Sequence changes at the interface between a minibinder and TolA

The starting design is an 89-residue helical minibinder, modelled with its third helix lying across a helix and an adjacent strand of its target and its first and fourth helices on either side. The target is TolA from Sphingomonadales, possibly a single domain of that protein. All structures and effects on binding described here come from computational prediction, and none from laboratory measurement.

Target sequence: MPASQIGASAKASLFQAVARQLRPHWRPVDGADREKLVSKIRFRLNPDGTLAGAPSLVGQRGETEANRAQAPRHAENAIRAVQLAAPFDLPPEYYEAWKTVTVDFDWNLSR

Starting design: MKFSFEYYKNLADKLKKEFGEEELKKAGYDSLMNSIIINSVVAIFEDMFYDLLKDELDDEDAEDEAFDLAGKYADEFADAVKSLGYDLN

The predicted pose of the binder on its target:
């Protein structure tokens, strides 16, 4: 099924499933302003949910003077969470919608 | 291939219909909603680029190129729509 034919409710459910599977492996950084850091990770998945190559840091926001020293580790921990979570358990009929995944990792994901 | 600002504006209008304007405007402040919307945009571009490339490339090459292009143009879309008040970084 082409991704453009998959409705918003199904896409939200797919991403919530991705986030739920990432959460046990996500280790946010400590320190002041830690909740402001967001690392955006993009990764590709095979139909069996395994990683198809290395995840990429494609953006980061929320850096302050107080959290700058922790920003690289925040991104590293996000990439490691993806690596540890694979293989993902996602519905195969929607593969075209989850073959490429982009996730914002932040403090709220850890909750 | 080039996309005009009009194309990006039309895509944003489609996303407003699908997700709601309030959710689209809040995406930059709500990481879960931002991820949902950006995944939708990436998937749309990936599907479109694969359809364009499958007639010129082997399936594996078309998939790889569509992946790279989808990421690039989703980022361009996000930058372009900031002028409309949508922060999808």
């Amino acid at each position: 099924m082409p991704a453009s034919q998959i409705g918003a409710s199904a896409k939200a459910s797919l991403f919530q499933a991705v986030a739920r599977q990432l959460r046990p492996h996500w280790r946010p950084v400590d320190g002041a302003d830690r909740e402001k850091l967001v690392s955006k990770i993009r990764f590709r998945l095979n139909p069996d949910g395994t990683l198809a190559g290395a995840p990429s840091l494609v953006g980061q926001r929320g850096e302050t003077e107080a959290n700058r020293a922790q920003a690289p580790r925040h991104a590293e921990n996000a990439i490691r969470a993806v690596q540890l979570a694979a293989p993902f358990d996602l519905p195969p009929e929607y593969y075209e919608a989850w073959k490429t995944v982009t996730v914002d990792f932040d403090w709220n994901l850890s909750r | 291939m080039k996309f005009s600002f009009e194309y990006y504006k039309n895509l944003a209008d489609k996303l407003k219909k699908e997700f709601g304007e309030e959710e689209l405007k809040k995406a930059g402040y709500d990481s879960l909603m931002n991820s949902i919307i950006i995944n939708s945009v990436v998937a749309i571009f990936e599907d479109m680029f694969y359809d364009l490339l499958k007639d010129e490339l082997d399936d594996e090459d078309a998939e790889d190129e569509a992946f790279d292009l989808a990421g690039k143009y989703a980022d361009e879309f996000a930058d372009a729509v900031k002028s409309l008040g949508y922060d999808l970084n």

In the third helix, binder Ile36 rests against target Ala12 and Phe15, while binder Ser31, Asn34, Ser35, Asn39 and Glu46 form hydrogen bonds along the target segment from Thr100 to Asp106. From the first helix, binder Glu18 and Phe19 meet target Ala8. In the fourth, binder Phe67 lies against target Arg44 and Thr100, and binder Asp64 and Asp75 form salt bridges with target Arg44 and Arg42, respectively. Each variant is a set of binder mutations made in, and compared with, the incumbent, the best design up to that point.

The Leu32Met/Glu46Tyr/Glu60Lys mutations severely compromise predicted affinity for the target. In the starting design, binder Leu32 grazes target Phe15, binder Glu46 leans on target Lys99 and hydrogen-bonds to target Thr100, and binder Glu60 has no consistent partner. The variant cannot be placed reliably on the target, so there are no new contacts from which to read a cause.

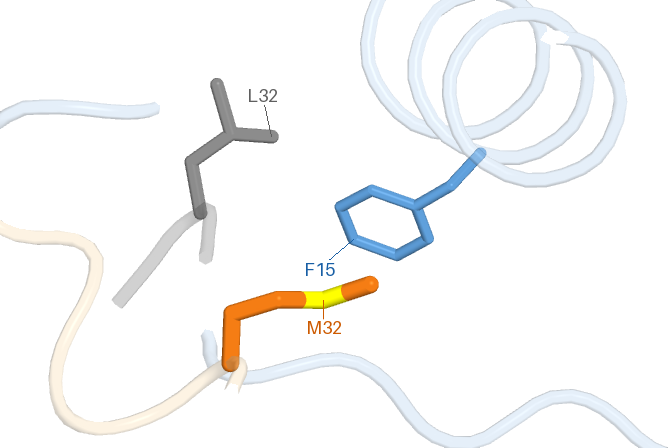
Leu32Met beside target Phe15, with the variant laid onto the earlier pose, the old side chain in gray, the new one in orange and the target in blue. Here and below, any dashes link polar atoms that lie close in one sampled model; the text goes by what most predictions agree on, which may be fewer bonds.

The predicted consequence of Phe19Tyr/Glu22Lys/Phe67Tyr is greatly weakened binding. Binder Glu22 has no lasting contact to lose, but both phenylalanines lie at the interface, against target Ala8 and against target Arg44 and Thr100. Each gains a hydroxyl group that may be costly to bury, although no dependable model of the complex emerges to test this.

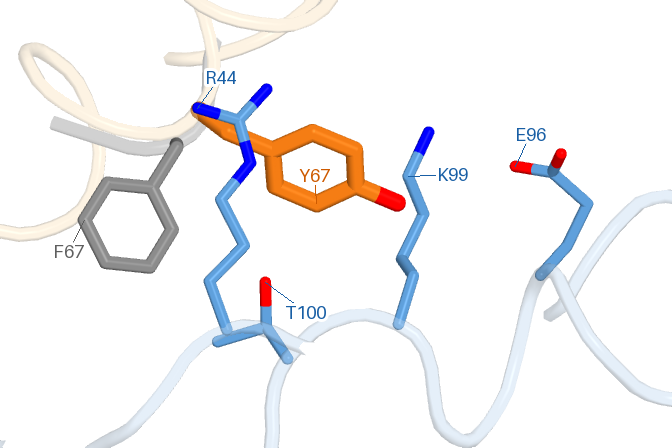
Phe67Tyr, with the variant laid onto the earlier pose, near target Arg44, Glu96, Lys99 and Thr100.

Given Glu18Leu/Ile36Val/Ala43Ser, predicted binding drops sharply. Leucine cannot reproduce the salt bridge from binder Glu18 to target Lys11, and valine offers less surface than isoleucine to target Ala12 and Phe15. Binder Ala43 only skims target Ala3 and Glu96. With the binding mode now uncertain, the first two changes are plausible causes, but neither is isolated.

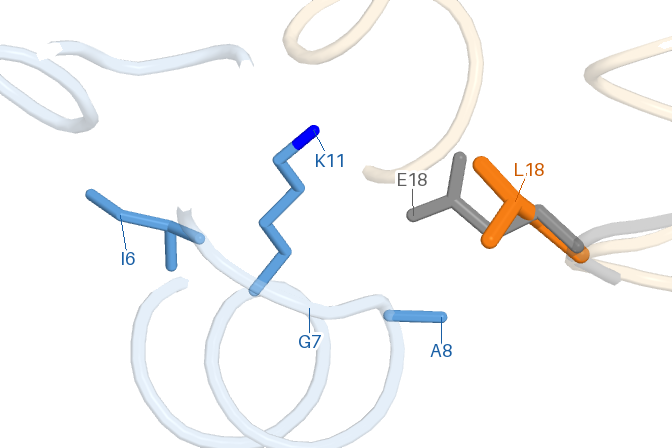
Glu18Leu, with the variant laid onto the earlier pose, near target Ile6, Gly7, Ala8 and Lys11.

When Glu60Lys alone is put into the binder, its predicted affinity rises markedly. The glutamate, in the fourth helix, has no steady partner. The lysine comes near the like charge of target Arg44, and binder Glu18 loses its hydrogen bond to the backbone of target Ala8, so the contacts do not explain the gain. An indirect effect on this acidic stretch of the binder is possible. The Glu60Lys variant becomes the incumbent.

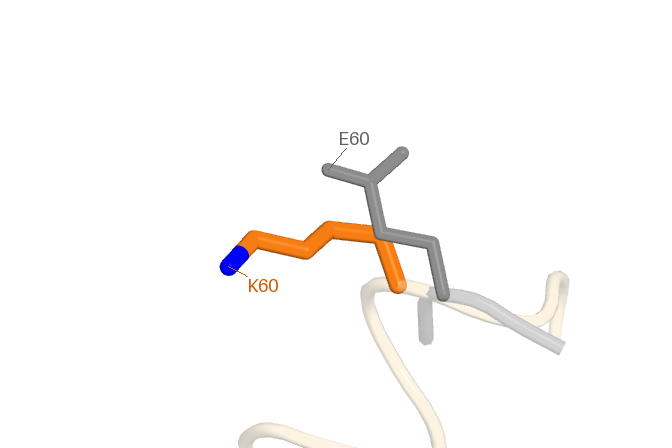
Glu60Lys, with no target residue close enough to be drawn.

Ser31Tyr renders the binder far less sticky toward the target in the prediction. In the incumbent, this serine in the third helix hydrogen-bonds to target Asp106, and without it no credible arrangement of the two proteins is found. Tyrosine also has a hydroxyl, but carries it at the end of a bulky ring, which suggests that the site needs a short polar side chain.

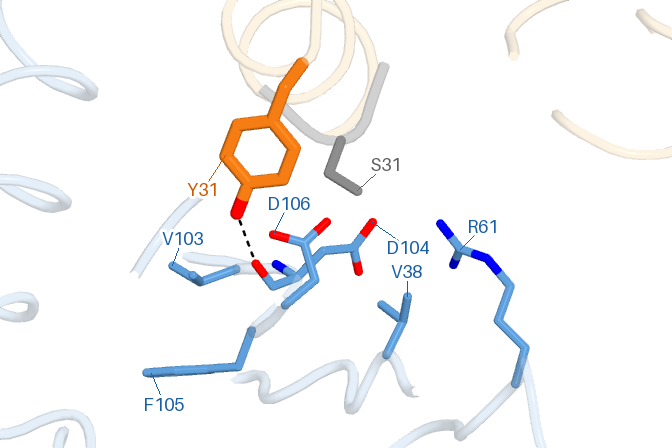
Ser31Tyr among target Val38, Arg61, Val103, Asp104, Phe105 and Asp106.

Evaluation of Glu21Asp/Phe67Tyr/Asn89Asp shows that the combination badly hurts predicted binding. Binder position 21 stays clear of the target. Binder Tyr67 keeps the ring contacts with target Arg42, Arg44 and Thr100 and adds a hydrogen bond to the Arg42 backbone. The terminal binder residue, however, gives up its backbone hydrogen bond to target Lys40 and its contact with target Arg61. Binder Ser35 and Ser40 also part from target Phe15 and Lys11, respectively, as binder Asn39 reaches Phe15. The new bond apparently fails to offset these losses.

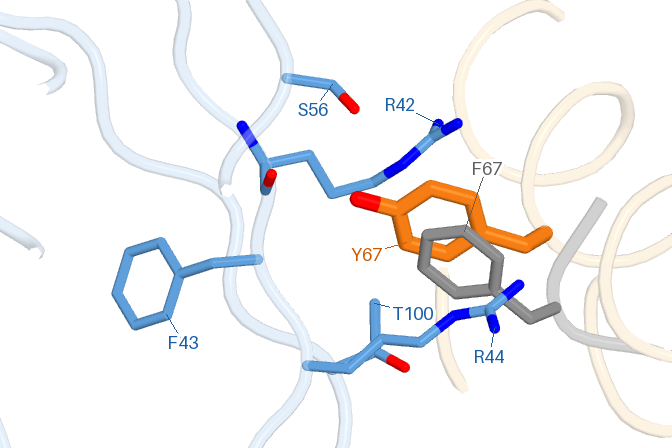
Phe67Tyr with target Arg42, Phe43, Arg44, Ser56 and Thr100.

The Phe19Met/Leu32Phe/Val42Ile mutations strongly reduce predicted affinity. Each new side chain keeps the partners of the old one: target Ala8 for binder position 19, target Phe15 and Gln16 for position 32, and target Thr100 for position 42. Yet the binder shifts, and its Ser31 and Asn34 lose their hydrogen bonds to target Asp106 and Asp104. Reshaping the hydrophobic face may thus displace polar groups that depend on exact geometry.

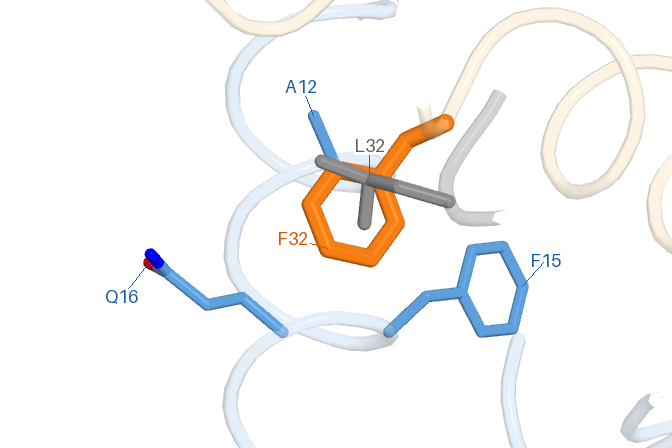
Leu32Phe near target Ala12, Phe15 and Gln16, with the old binder laid onto the new pose.

For Phe19Ser/Leu32Gln/Asn89Asp, the computed consequence is much weaker binding. Polar side chains replace the hydrophobic ones that cover target Ala8 and Phe15, and the terminal contact with target Lys40 and Arg61 is altered as well. No trustworthy pose results, perhaps because too little nonpolar surface remains against the target helix.

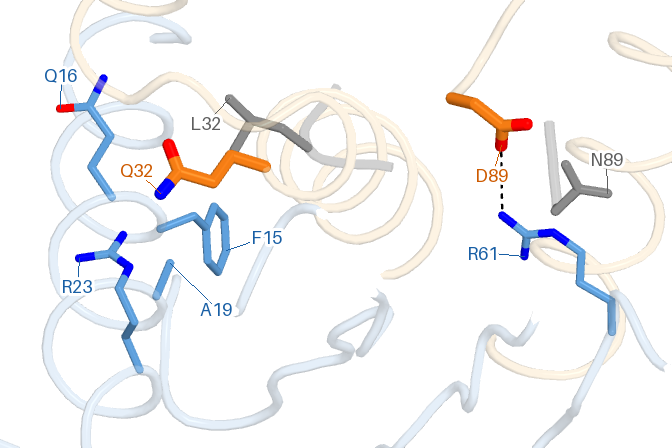
Leu32Gln and Asn89Asp with target Phe15, Gln16, Ala19, Arg23 and Arg61.

Predicted binding, given Asp58Ser, stays about level. Neither the aspartate nor the serine in this binder loop makes a persistent contact with the target, which probably explains why the charge is dispensable. The mutation is not adopted, and Glu60Lys remains the incumbent.

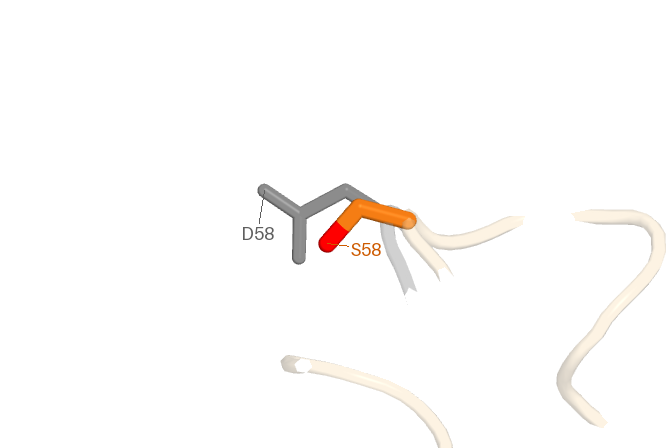
Asp58Ser, with no target residue near enough to be shown.

With Asn34Asp/Asn39His/Phe67Asp in the binder, predicted affinity falls steeply. In the incumbent, binder Asn34 hydrogen-bonds to target Asp104, and binder Asn39 to the backbone of target Thr102. The mutations set an acid beside an acid, put a ring in place of a compact amide, and remove the aromatic surface lying over target Arg42, Arg44 and Thr100. Any of these could explain why the binder finds no well-defined position.

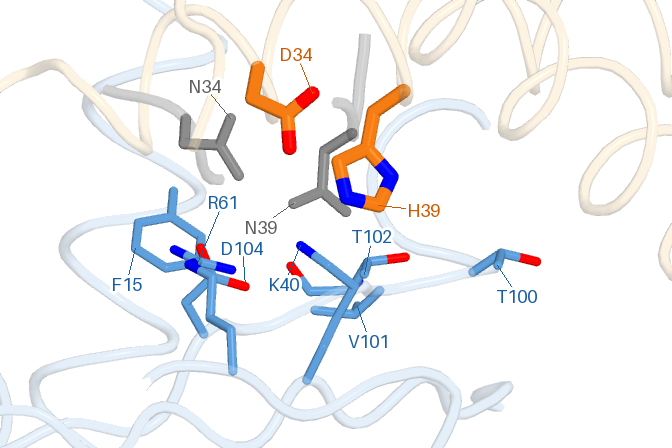
Asn39His and Asn34Asp, with the variant laid onto the earlier pose, near target Phe15, Lys40, Arg61, Thr100, Val101, Thr102 and Asp104.

Lys14Ile/Asp47His/Asp64Ser leaves the modelled binder much less able to hold the target. Binder Lys14 only brushes target Ser4, whereas binder Asp47 hydrogen-bonds to the backbone of target Ala3 and binder Asp64 pairs with target Arg44. Removing Asp47 might relieve repulsion from target Glu96, but serine cannot sustain the salt bridge at position 64. The pose is too uncertain to separate these effects.

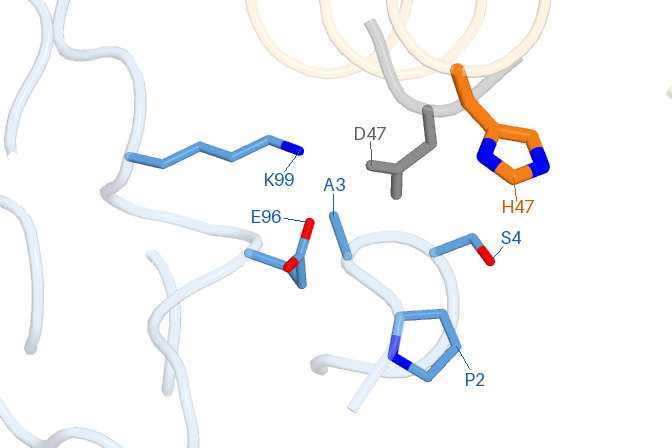
Asp47His, with the variant laid onto the earlier pose, near target Pro2, Ala3, Ser4, Glu96 and Lys99.

Asn39Asp, evaluated alone, hurts predicted binding. The aspartate preserves the hydrogen bond to the backbone of target Thr102, touches target Phe15 and gains a salt bridge with target Lys11. At the same time, binder Ser40 loses its hydrogen bond to that lysine, and binder residues 38, 39 and 42 no longer fit snugly against the strand bearing target Thr100 and Thr102. The new charge seems to compete for Lys11 while loosening the central helix from the strand, so a salt bridge need not be a net gain.

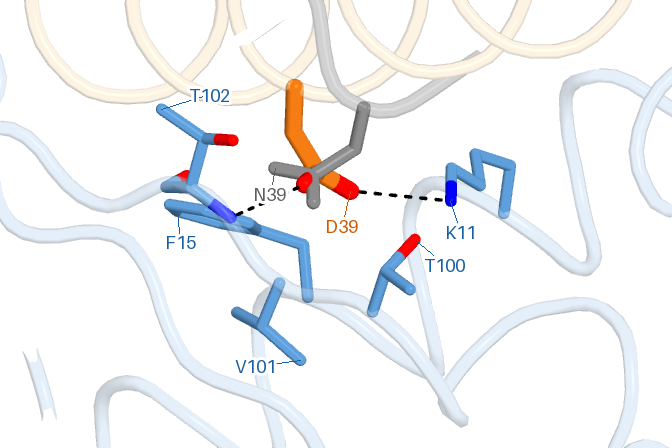
Asn39Asp with target Lys11, Phe15, Thr100, Val101 and Thr102.

The Glu46Gln mutation compromises predicted affinity. Like the glutamate, the glutamine rests against target Lys99 and hydrogen-bonds to target Thr100, so the local contacts give no clear explanation. Farther along the helix, binder Leu32 and Ser35 lose touch with target Phe15 while binder Asn39 gains it, which hints at a less favorable seating of the helix.

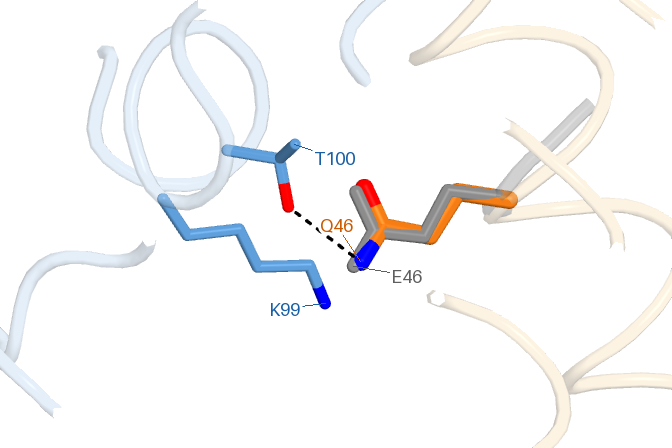
Glu46Gln beside target Lys99 and Thr100.

The expected consequence of Glu18Leu/Glu63Ser/Phe67Leu is severely weakened binding. Binder Glu63 has only marginal contact with target Arg44, but the other mutations remove the charge paired with target Lys11 and the flat ring lying against target Arg42 and Arg44. The complex cannot be modelled with confidence, possibly because both flanks of the interface are weakened together.

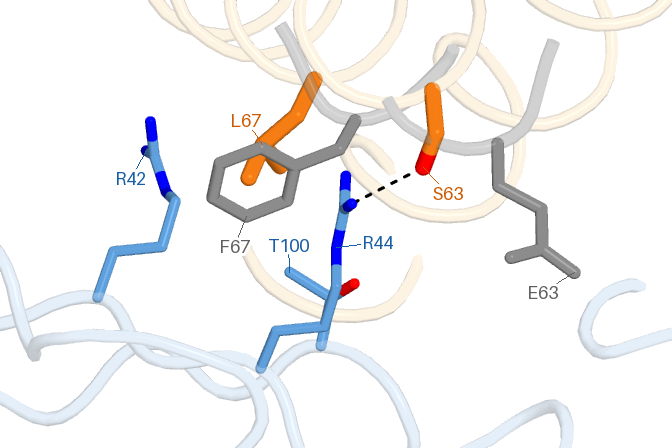
Phe67Leu and Glu63Ser with target Arg42, Arg44 and Thr100.

Given Phe19Lys/Val42Ile/Phe67Tyr, computed binding drops substantially. A charged side chain replaces the binder ring facing the nonpolar target Ala8, and both binder residues 42 and 67 grow larger beside target Thr100. Poor chemical matching and crowding are both reasonable guesses, but the variant yields no reliable pose in which to check them.

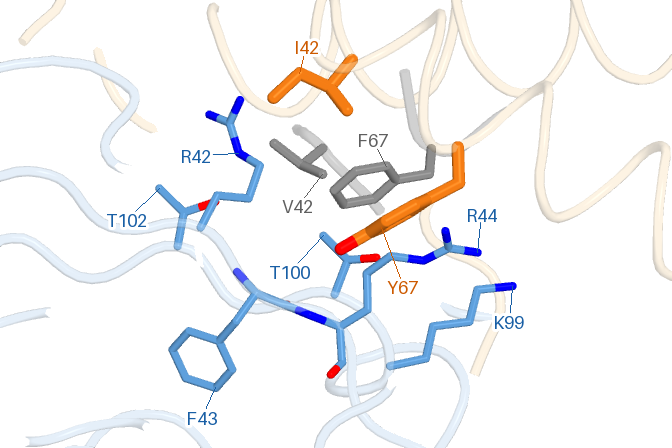
Phe67Tyr and Val42Ile, with the variant laid onto the earlier pose, near target Arg42, Phe43, Arg44, Lys99, Thr100 and Thr102.

When Phe19Trp/Glu46Asn/Phe67Arg is introduced, predicted affinity falls a long way. Tryptophan adds bulk opposite target Ala8, asparagine shortens the reach toward target Lys99 and Thr100, and arginine brings a positive charge toward target Arg42 and Arg44. Repulsion is a likely contributor, although the binder's placement is unresolved and no mutation can be singled out.

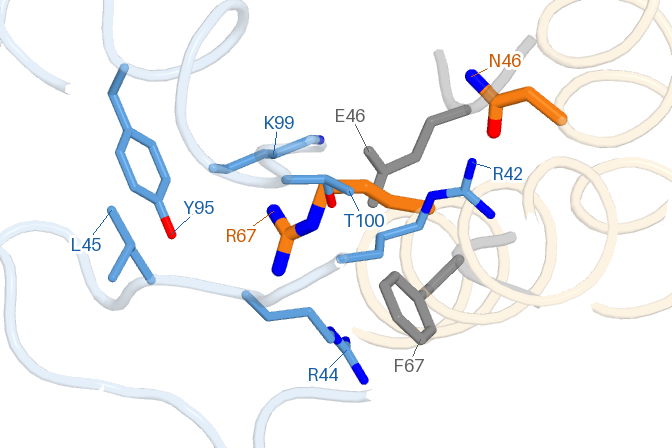
Phe67Arg and Glu46Asn, with the variant laid onto the earlier pose, near target Arg42, Arg44, Leu45, Tyr95, Lys99 and Thr100.

Leu32Met/Glu46Tyr/Leu88Phe renders the binder stickier toward the target in the prediction, and this variant becomes the incumbent. Binder Met32 keeps the contact with target Phe15 and exchanges target Gln16 for Ala19, a nonpolar partner suited to its flexible chain. Binder Tyr46 gives up the hydrogen bond to target Thr100 and instead lies against that residue and target Lys99, so a negative charge is evidently not essential here. Binder Lys14 and Glu63 gain hydrogen bonds to target Ser4 and Arg44, respectively, while binder Asn39 and Val42 ease away from target Thr102 and Thr100.

This sequence differs from the very first variant only by Leu88Phe, so that mutation separates an unplaceable design from an improved one. Since neither residue at binder position 88 steadily touches the target, the contacts do not say why. An effect on the binder's own structure is one possibility.

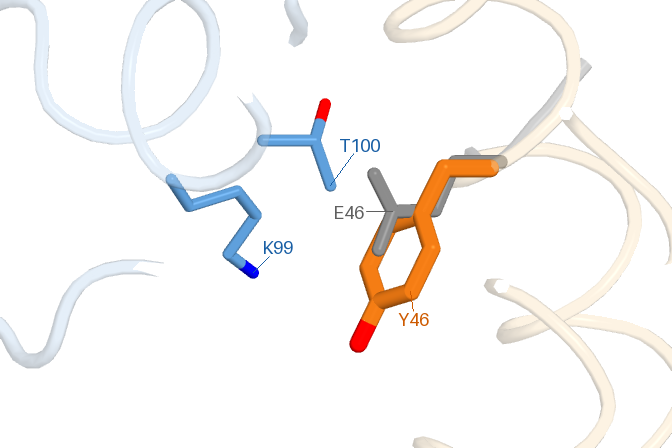
Glu46Tyr beside target Lys99 and Thr100.

On evaluation, Met33Gln/Asp58Ser/Glu63Lys helps predicted binding and is carried forward. Binder positions 33 and 58 stay out of contact, and binder Lys63 only grazes target Arg44, where the glutamate made a backbone hydrogen bond. The gains lie elsewhere: binder Asn39 settles back against target Thr102, binder Tyr46 reaches target Arg44, and binder Asp47 forms a salt bridge with target Lys99. Some contacts with target Ser4 and Lys11 are lost. The benefit therefore appears indirect and cannot be assigned to one mutation, although Asp58Ser alone was neutral in an earlier incumbent.

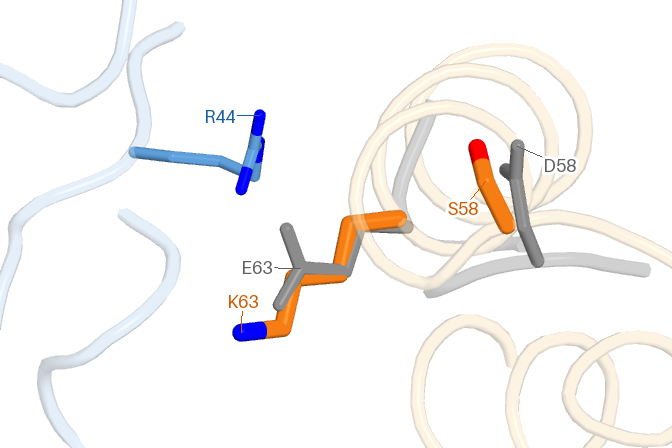
Glu63Lys and Asp58Ser, with target Arg44.

This variant is the best design overall. It carries Leu32Met/Met33Gln/Glu46Tyr/Asp58Ser/Glu60Lys/Glu63Lys/Leu88Phe, has a confidently modelled interface, and is predicted to bind far better than the starting design.

Final design: MKFSFEYYKNLADKLKKEFGEEELKKAGYDSMQNSIIINSVVAIFYDMFYDLLKDELSDKDAKDEAFDLAGKYADEFADAVKSLGYDFN

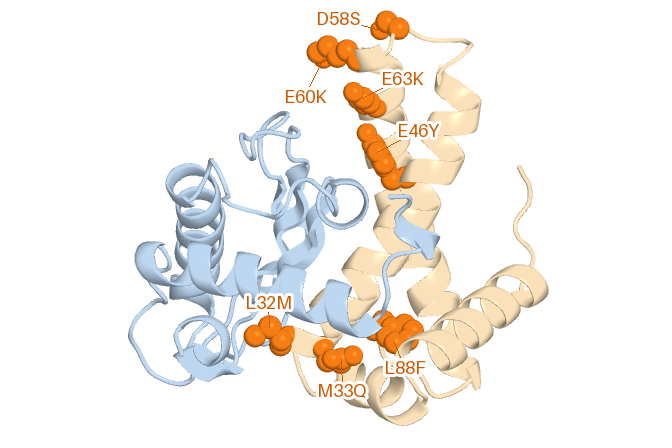
The whole final complex, with the target in pale blue, the binder in pale orange and the side chains that differ from the start as orange spheres.

The predictions favor a binder whose central helix presents hydrophobic side chains to the target helix and compact polar ones to the neighboring strand. Binder Met32 and Ile36 cover target Ala12, Phe15 and Ala19, while binder Ser31, Asn34, Ser35 and Asn39 hydrogen-bond to target Thr102, Asp104 and Asp106. On the flanks, the favored design keeps aromatic rings at binder positions 19, 46 and 67, acids at 18, 47 and 64 to meet target Lys11, Lys99 and Arg44, and Asn89 beside target Lys40 and Arg61. Away from the main contacts, the predictions favor Lys60 and, alongside Met32 and Tyr46, Phe88, for reasons the interface does not reveal.

The clearest things to avoid in the binder are a bulky ring at position 31, an acid at 39 and glutamine in place of Glu46, each unfavorable by itself. Every variant that replaces binder Glu18, Phe19, Phe67 or Asn89 also has much weaker predicted binding. Those replacements always come with other mutations, so the predictions favor keeping these residues without establishing that each is indispensable.